# Reshaping a minibinder against ribosomal RNA small subunit methyltransferase A

The target is ribosomal RNA small subunit methyltransferase A from Allorhizobium ampelinum.

Target sequence: MAALDGLPPLRDVIQRHGLDAKKALGQNFLLDLNITQKVARTAGDLTNATVFEVGPGPGGLTRALLALGAKKVIAIERDSRCLPALAEISDHYPGRLEVIEGDALKTDFEAMAPDGPVKIVANLPYNVGTQLLINWLMPRQWPPFWDSLTLMFQKEVGQRIVAEADDDHYGRLGVLCGWRTEAHMAFDLSPQAFTPPPKVTSTVVHLTPRPAPIPCEIAKLEKLTQAAFGQRRKMLRASLKPLGGEALLNRAEIDPSRRAETLSVEEFCRIANLL

Starting binder sequence: RRRRNDDDDLEEVERLLREGLRALRNGDMYRYSDAMFQVQQLRRQSDGDLDEDFQDALDRLEIALFAYIRGL

This is the structural model for those sequences.
């Protein structure tokens, strides 16, 4: 297939810069330009957007974002070996790629966010991606600074993110994501899409903030879901005993014999608002 | 013939849970994520009899991760 943008094929970039994927960094690179374009299209209309890209690696997805019209990409990369390859991309797209060497977990994305649409795209090791997701869901102000998240996870993690009441994967993460976002699994990626292949199927999850989530203090919702899912097998009257137990549940008009896995996000928020 | 019995799987999930919790206390995110992955792998391989035990372990690991993220 012809080059997306006239830059060298990613395999040549990796070879020229010595960018072997490192297990200690959890690196699995997306090298197929059709897949990187599909991921970039999942982020939606890029033409007026600033895109934060977390963990660009050799820049496969970076190039797709820029070629599909992202106004600007701000890439955060921890692996300093990737910086020369990313600099070549920046030279090819003058003024449209800024590369920051750093740890995304220590990055204040909101402070760097410009006016206008902001999208976040990441291909990261699954627990790093989960940490970032939780941080992006927790600002006191809502709606947040970002307009969408397009994130790659192990499929089982994606299932927990999109899970609803009575779903086998429903838990604390599903409540948090369902409270503040609309989330869906856009498509799966086989292990063969990555170099090296991970052990399991990955999924691309797309999240957009709810403009008006149910009013609820995040600290109270966290305290409630920690108690409720910390003892998943017990009825809520038992698991919520430290928070008021049956009396609390009666005030919320929630049957105390129910288990955490059956409660909707609205029901969790109703209990939390009485704490 | 080589299927693990439920008692072996219960012991393994409890071991993985303890490893994951210890890894978080030490800030070792690689070992934490490996423990989480292995619990998920056991769940995928099971016939569903222990599904709630696997879910309990995943919930406890997730709860510990939230605590870690908040700087605890």
């Amino acid at each position: 297939m012809a080059a997306l943008d006239g830059l060298p094929p990613l395999r040549d970039v990796i070879q020229r810069h010595g960018l072997d994927a490192k297990k200690a960094l959890g690196q699995n690179f997306l090298l197929d330009l059709n897949i990187t374009q599909k991921v970039a299209r999942t982020a939606g209309d890029l033409t007026n957007a600033t895109v934060f890209e977390v963990g660009p690696g050799p820049g496969g997805l970076t190039r797709a974002l820029l070629a599909l019209g992202a106004k600007k990409v701000i890439a955060i990369e921890r692996d300093s070996r990737c910086l020369p390859a990313l600099a070549e991309i920046s030279d090819h797209y003058p003024g449209r790629l800024e590369v920051i060497e750093g740890d995304a977990l220590k990055t204040d994305f909101e402070a760097m966010a410009p006016d206008g649409p902001v999208k976040i795209v990441a291909n990261l090791p699954y627990n790093v991606g989960t940490q970032l997701l939780i941080n992006w869901l927790m600002p006191r102000q809502w709606p947040p600074f970002w307009d969408s998240l397009t994130l790659m996870f192990q499929k089982e993690v994606g299932q927990r993110i999109v899970a609803e009441a009575d779903d086998d994967h429903y838990g604390r993460l599903g409540v948090l994501c369902g409270w503040r976002t609309e989330a869906h699994m856009a498509f799966d990626l086989s292990p063969q899409a990555f170099t090296p292949p991970p052990k399991v199927t990955s999924t691309v999850v797309h999240l957009t903030p709810r403009p008006a989530p149910i009013p609820c203090e995040i600290a109270k919702l966290e305290k409630l879901t920690q108690a409720a899912f910390g003892q998943r097998r017990k009825m809520l009257r038992a698991s919520l005993k430290p928070l008021g137990g049956e009396a609390l549940l009666n005030r919320a008009e929630i049957d105390p014999s129910r288990r955490a896995e059956t409660l909707s996000v609205e029901e969790f928020c109703r209990i939390a608002n009485l704490l | 013939r080589r299927r693990r019995n439920d008692d072996d799987d219960l012991e393994e999930v409890e071991r993985l849970l303890r490893e994951g919790l210890r890894a978080l206390r030490n800030g070792d995110m690689y070992r934490y994520s490996d423990a989480m992955f292995q619990v998920q792998q056991l769940r995928r391989q099971s016939d569903g009899d222990l599904d709630e035990d696997f879910q309990d372990a995943l919930d406890r690991l997730e709860i510990a991760l939230f605590a870690y993220i908040r700087g605890l």

All structures and binding effects described here are computed predictions, not laboratory measurements.

## Round 1

Changing the binder's I to V at position 63 and R to N at position 70 is predicted to impair binding. Originally, I63 rests against target Q226, while R70 lies along target M138 and forms a salt bridge with E222. Asparagine cannot keep that charge pair, a plausible cost, but the variant cannot be placed reliably on the target. The starting design remains the running best.

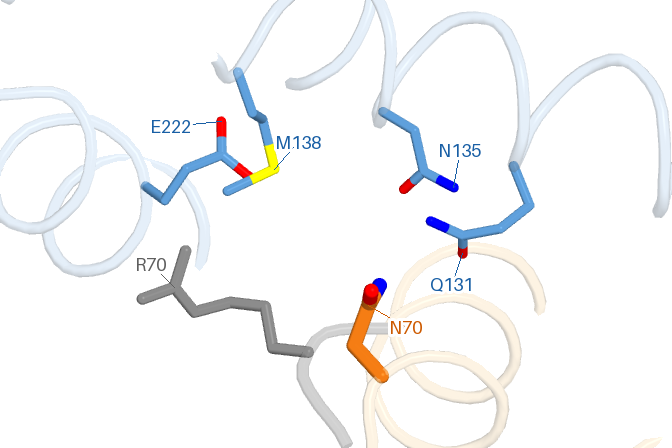
R to N at binder position 70, with the old side chain gray, the new one orange, and target Q131, N135, M138 and E222 blue. Only one of the repeated predictions is pictured each time, with dashes for its possible hydrogen bonds; the text follows the consensus of the predictions, so the two can differ.

## Round 2

With F to Y at position 37 and I to A at position 63, predicted binding is weaker. Tyrosine adds a hydroxyl to a ring that lay against target K199 and V200, and alanine removes most of the side chain that met target Q226. Either could matter, but the modelled complex is too uncertain to say.

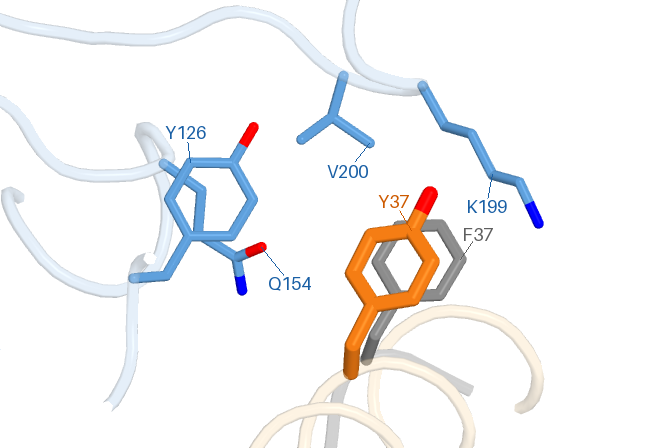
F to Y at binder position 37, beside target Y126, Q154, K199 and V200.

## Round 3

Substituting Q to K at position 55 and L to I at position 58 is predicted to improve binding greatly. Both sit on the binder's third helix. Q55 leaned on target R232; lysine keeps that contact, despite the like charge, and adds a salt bridge to target D168. I58 settles against target R160, which leucine only grazed, and binder D59 gains contact with target F229.

The new charge pair and closer fit probably outweigh what is lost elsewhere, including binder Y30's hydrogen bond to target K23. Both substitutions enter the running best.

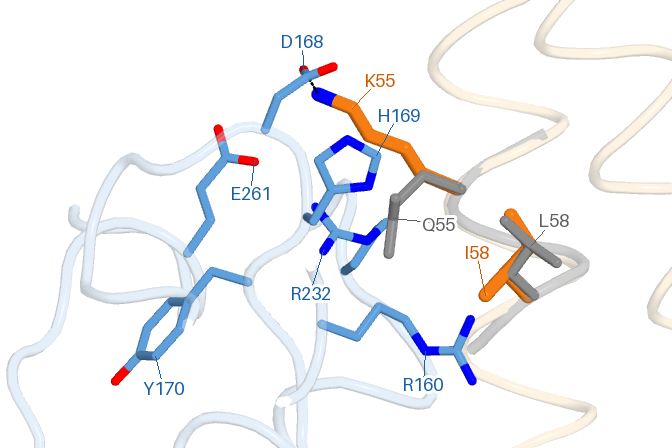
Q to K at binder position 55 and L to I at position 58, with target residues including R160, D168 and R232.

## Round 4

E to Y at position 62 and F to S at position 66 make predicted binding far weaker. Binder E62 pairs with target R160 and hydrogen-bonds to the backbone of R172 and L173. One helical turn along, F66 nestles among target I134, R172, L173 and L176. No trustworthy arrangement emerges for the variant, but losing both carboxylate and ring plausibly dismantles the centre of the interface.

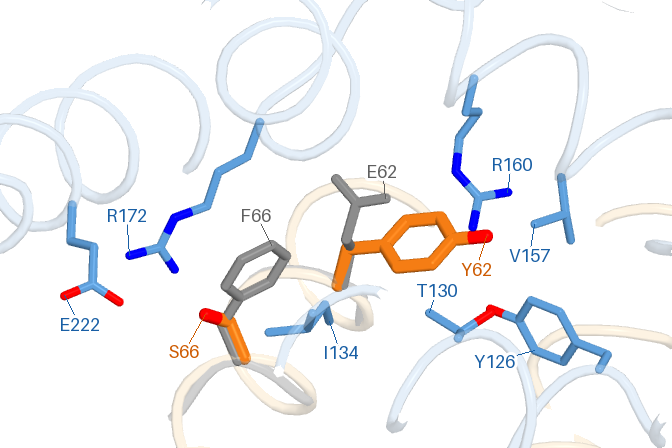
E to Y at binder position 62 and F to S at position 66, overlaid on the earlier design's pose near target I134, R160 and R172.

## Round 5

The pairing of I to D at position 63 with I to L at position 69 is predicted to impair binding. D63 gains a salt bridge to target R172 and still meets Q226, while L69 keeps isoleucine's partners, target Q131 and I134. However, binder positions 63 and 59 both lose contact with target F229. The new charge pair may not repay the lost packing and the cost of stripping water from a carboxylate.

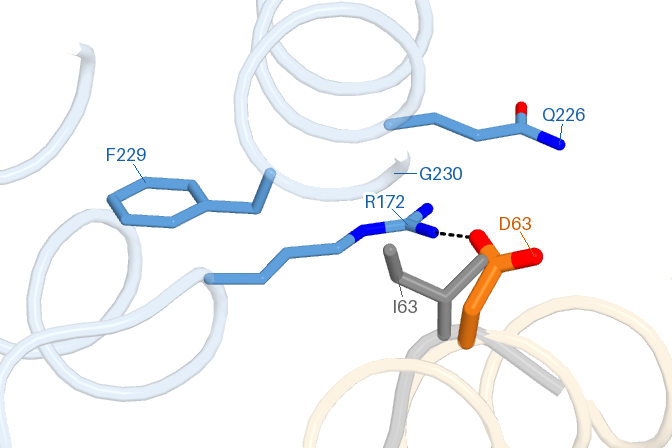
I to D at binder position 63, among target R172, Q226, F229 and G230.

## Round 6

After Y to K at position 32 and D to R at position 56, predicted binding is much weaker. The old contacts explain little: Y32 has no consistent partner, and D56 only skims target G230, R232 and R233. Repulsion between R56 and those arginines is a reasonable guess, though the variant's placement is unresolved.

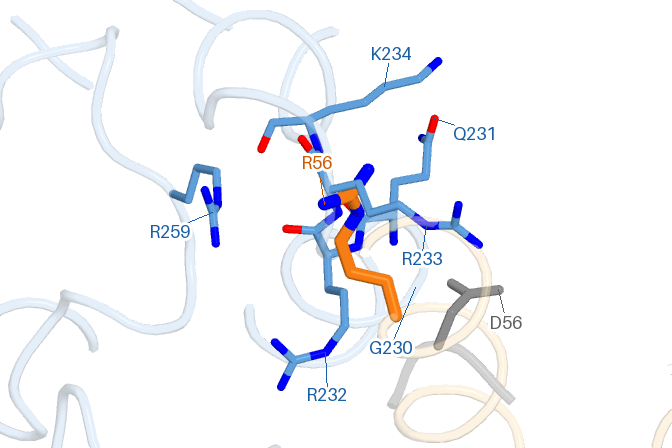
D to R at binder position 56, superimposed on the earlier design's pose beside target R232, R233, K234 and R259.

## Round 7

M to V at position 36, together with D to Y at position 56, is predicted to impair binding. On the binder's second helix, M36 reaches the ring of target Y126, whereas the shorter valine finds no lasting contact. Y56 lies against target R233, but that apparently fails to offset the lost methionine contact, the missing negative charge, or both.

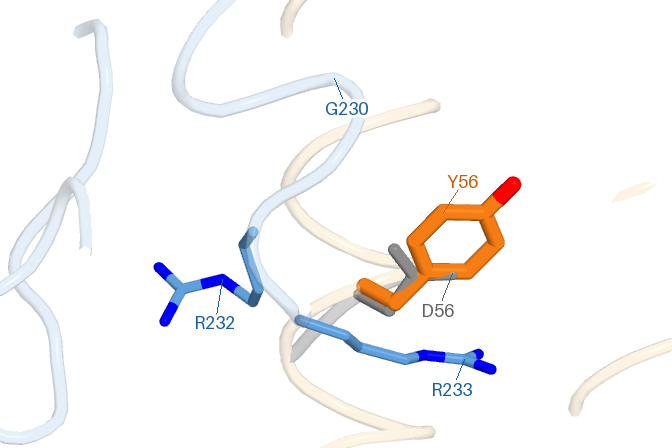
D to Y at binder position 56, next to target G230, R232 and R233.

## Round 8

Changing D to S at position 56 and L to S at position 65 leaves predicted binding far weaker. S56, like the aspartate, only brushes target R232 and R233. L65 sat against target T130, while S65 makes just glancing contact with target Q131 and I134. Giving up nonpolar bulk and a complementary charge probably costs more than binder S33 recovers through a new hydrogen bond to the backbone of target N127.

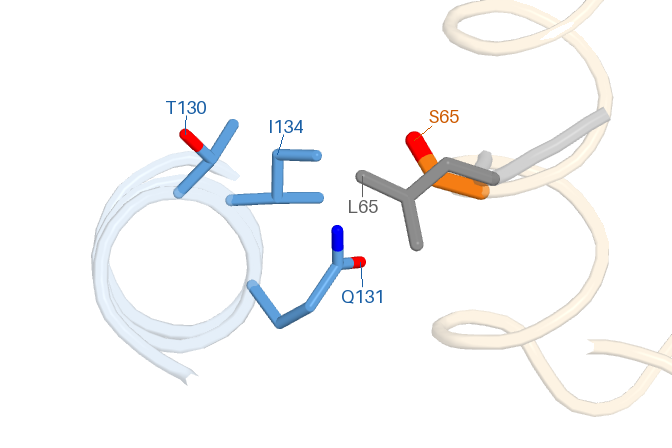
L to S at binder position 65, with target T130, Q131 and I134.

## Round 9

With F to M at position 37 and I to N at position 63, predicted binding is stronger. Position 37 trades target K199 and V200 for Q154. N63 gives up target F229 but stays against Q226, hydrogen-bonding to that residue's backbone and to target R172. Unlike aspartate, a neutral amide can both donate and accept hydrogen bonds, which may suit this spot, although methionine could share the credit. Both substitutions are carried forward.

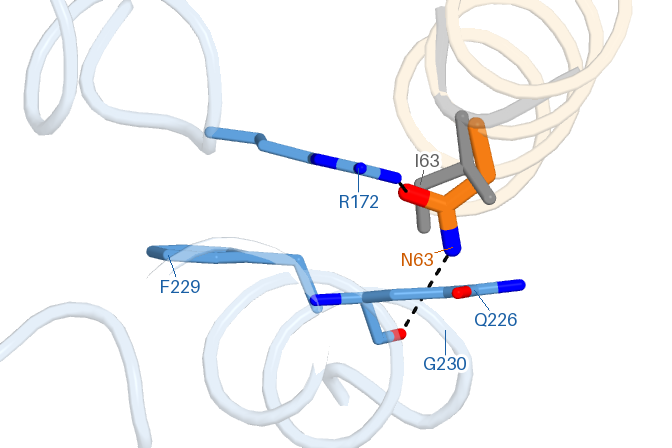
I to N at binder position 63, surrounded by target R172, Q226, F229 and G230.

## Round 10

D to E at position 59 and F to W at position 66 are predicted to impair binding severely. E59 still touches target F229 and R232 but loses the salt bridge to the latter. W66 occupies phenylalanine's site and hydrogen-bonds to target E222. Nearby, binder E62 and N63 lose their hydrogen bonds to the backbone of target R172 and Q226, respectively, suggesting that the larger side chains displace well-seated neighbours.

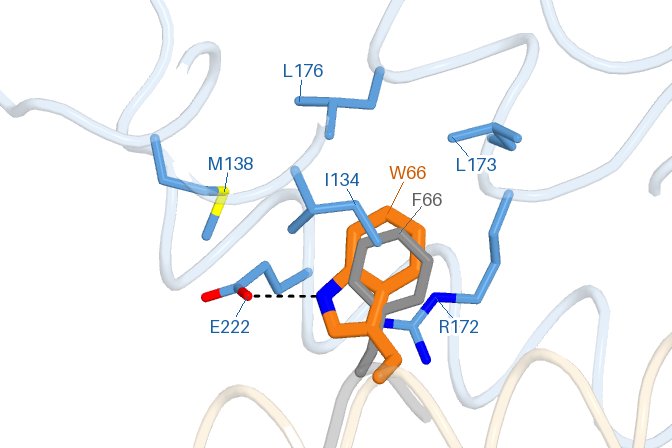
F to W at binder position 66, amid target I134, M138, R172, L173, L176 and E222.

## Round 11

Substituting Q to F at position 40 and L to Q at position 72 is predicted to improve binding. Q40 met target E156; phenylalanine spans both E156 and R160. That arginine also regains contact with binder I58 and a salt bridge with binder D59. The binder's last residue merely loses a faint touch on target Q131, so the ring seems the likelier contributor. The variant becomes the running best.

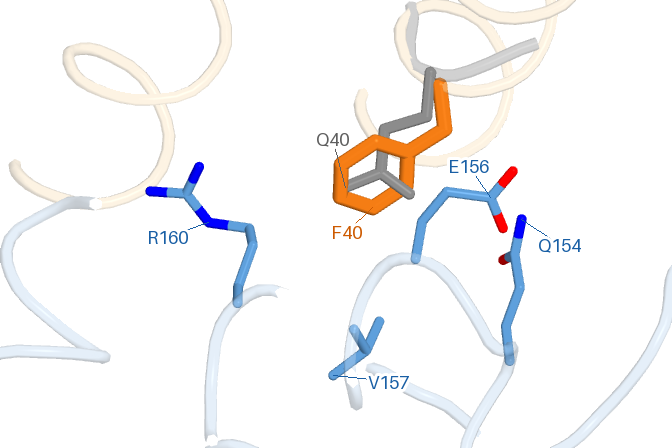
Q to F at binder position 40, facing target Q154, E156, V157 and R160.

## Round 12

M to W at position 37 and I to W at position 58 give much weaker predicted binding. M37, now resting on target Y126, gives way to a ring against target Q154 and V200. Position 58 leaves target R160 for H169, and binder R43 swaps its hydrogen bond to the backbone of target D168 for a salt bridge. The tryptophans find partners, but may be too bulky to preserve the earlier fit.

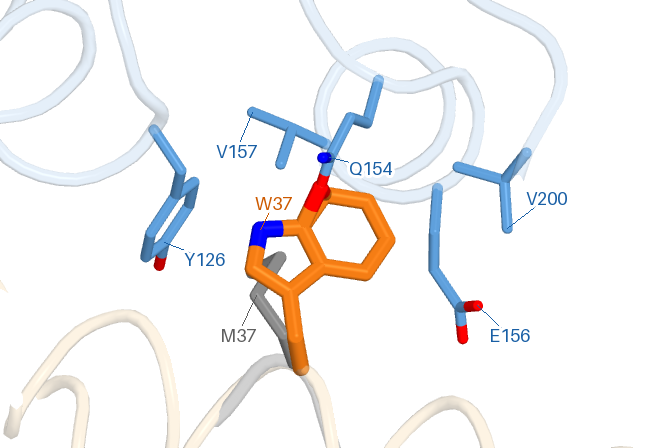
M to W at binder position 37, near target Y126, Q154, E156, V157 and V200.

## Round 13

Following D to E at position 56 and E to F at position 62, predicted binding is weaker. Position 56 exchanges contact with target R232 for a salt bridge to R233. F62 still meets target R160 and L173, but a phenyl ring cannot reproduce glutamate's salt bridge or its hydrogen bonds to the target backbone, which is the likely penalty.

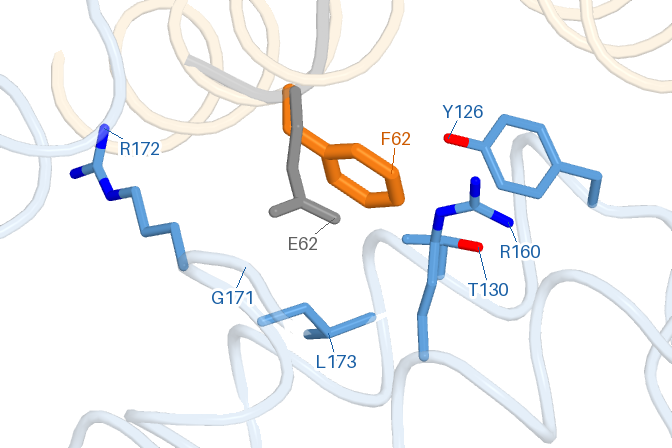
E to F at binder position 62, with target residues including R160, G171, R172 and L173.

## Round 14

The combination of N to R at position 63 and F to L at position 66 is predicted to impair binding sharply. R63 stays against target Q226 without asparagine's hydrogen bonds, and L66 retains only target I134. Binder E62 also loses its hold on the backbone of target R172 and L173, so the disturbance appears to spread beyond the substituted positions.

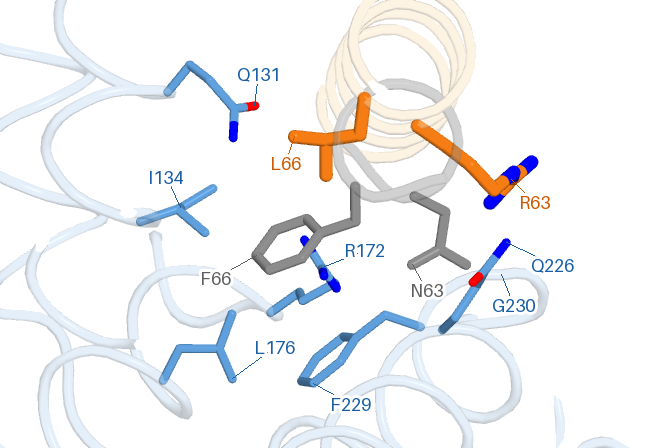
N to R at binder position 63 and F to L at position 66, near target I134, R172, L176 and Q226.

## Round 15

With M to Y at position 36 and F to L at position 66, predicted binding is weaker. Y36 keeps methionine's contact with target Y126. L66 reaches target I134 and R172 but misses L173 and L176, again suggesting that leucine underfills the site. The loss is milder than in round 14, perhaps because binder N63 is retained.

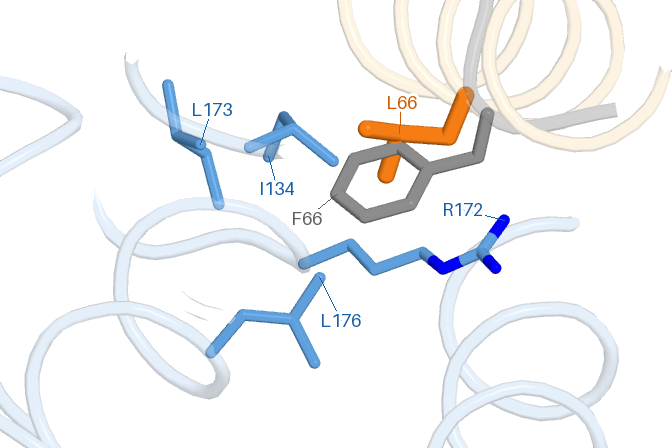
F to L at binder position 66, beside target I134, R172, L173 and L176.

## Round 16

D to N at position 59 and I to V at position 69 leave predicted binding essentially unchanged. N59 replaces salt bridges to target R160 and R232 with a hydrogen bond to R160, and stays against target F229. V69 preserves the contacts with target Q131 and I134. Size may therefore matter more than charge at position 59. Neither substitution is kept.

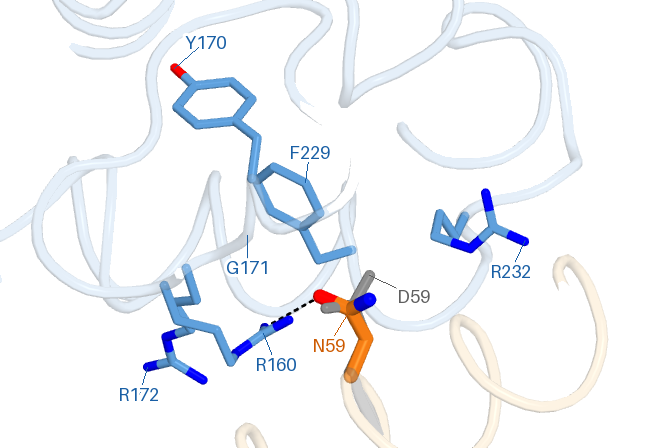
D to N at binder position 59, with target residues including R160, F229 and R232.

## The final design

The overall best carries K55 and I58 from round 3, M37 and N63 from round 9, and F40 and Q72 from round 11. Its interface is modelled with confidence, and its predicted binding is far stronger than that of the starting design.

Final binder sequence: RRRRNDDDDLEEVERLLREGLRALRNGDMYRYSDAMMQVFQLRRQSDGDLDEDFKDAIDRLENALFAYIRGQ

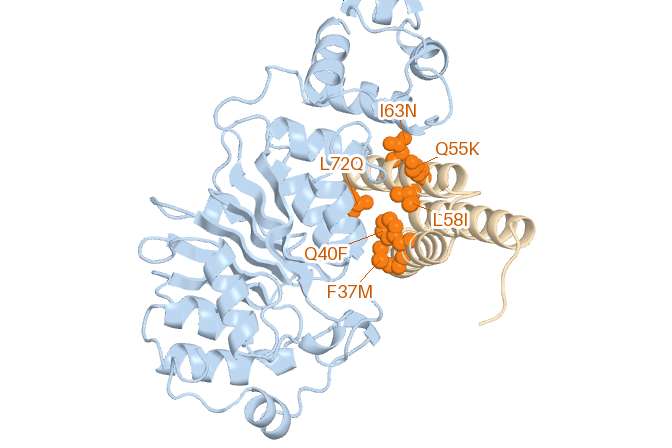
The whole final complex, with the target pale blue, the binder pale orange and side chains that differ from the start as orange spheres.

## What this target wants from a binder

Substitutions always came in pairs, so preferences at single positions are inferences. The predictions favor a core on the binder's third helix: glutamate at 62 to engage target R160 and the backbone of R172 and L173, asparagine at 63 to bridge target R172 and Q226, and phenylalanine at 66 to fill the largely nonpolar site beside them. Aliphatic side chains at 58, 65 and 69 flank this core.

Earlier on that helix, they favor lysine at 55 opposite target D168, aspartate at 56 near target R232 and R233, and a short aspartate or asparagine at 59. On the second helix, they favor flexible methionines at 36 and 37 against target Y126, and phenylalanine at 40 across target E156 and R160.

The predictions argue against aromatics at 62, shrinking or enlarging F66, serine at 65, tryptophans at 37 and 58, and replacing D56. Above all, they disfavor gaining a new contact at the expense of the core's hydrogen bonds to the target backbone.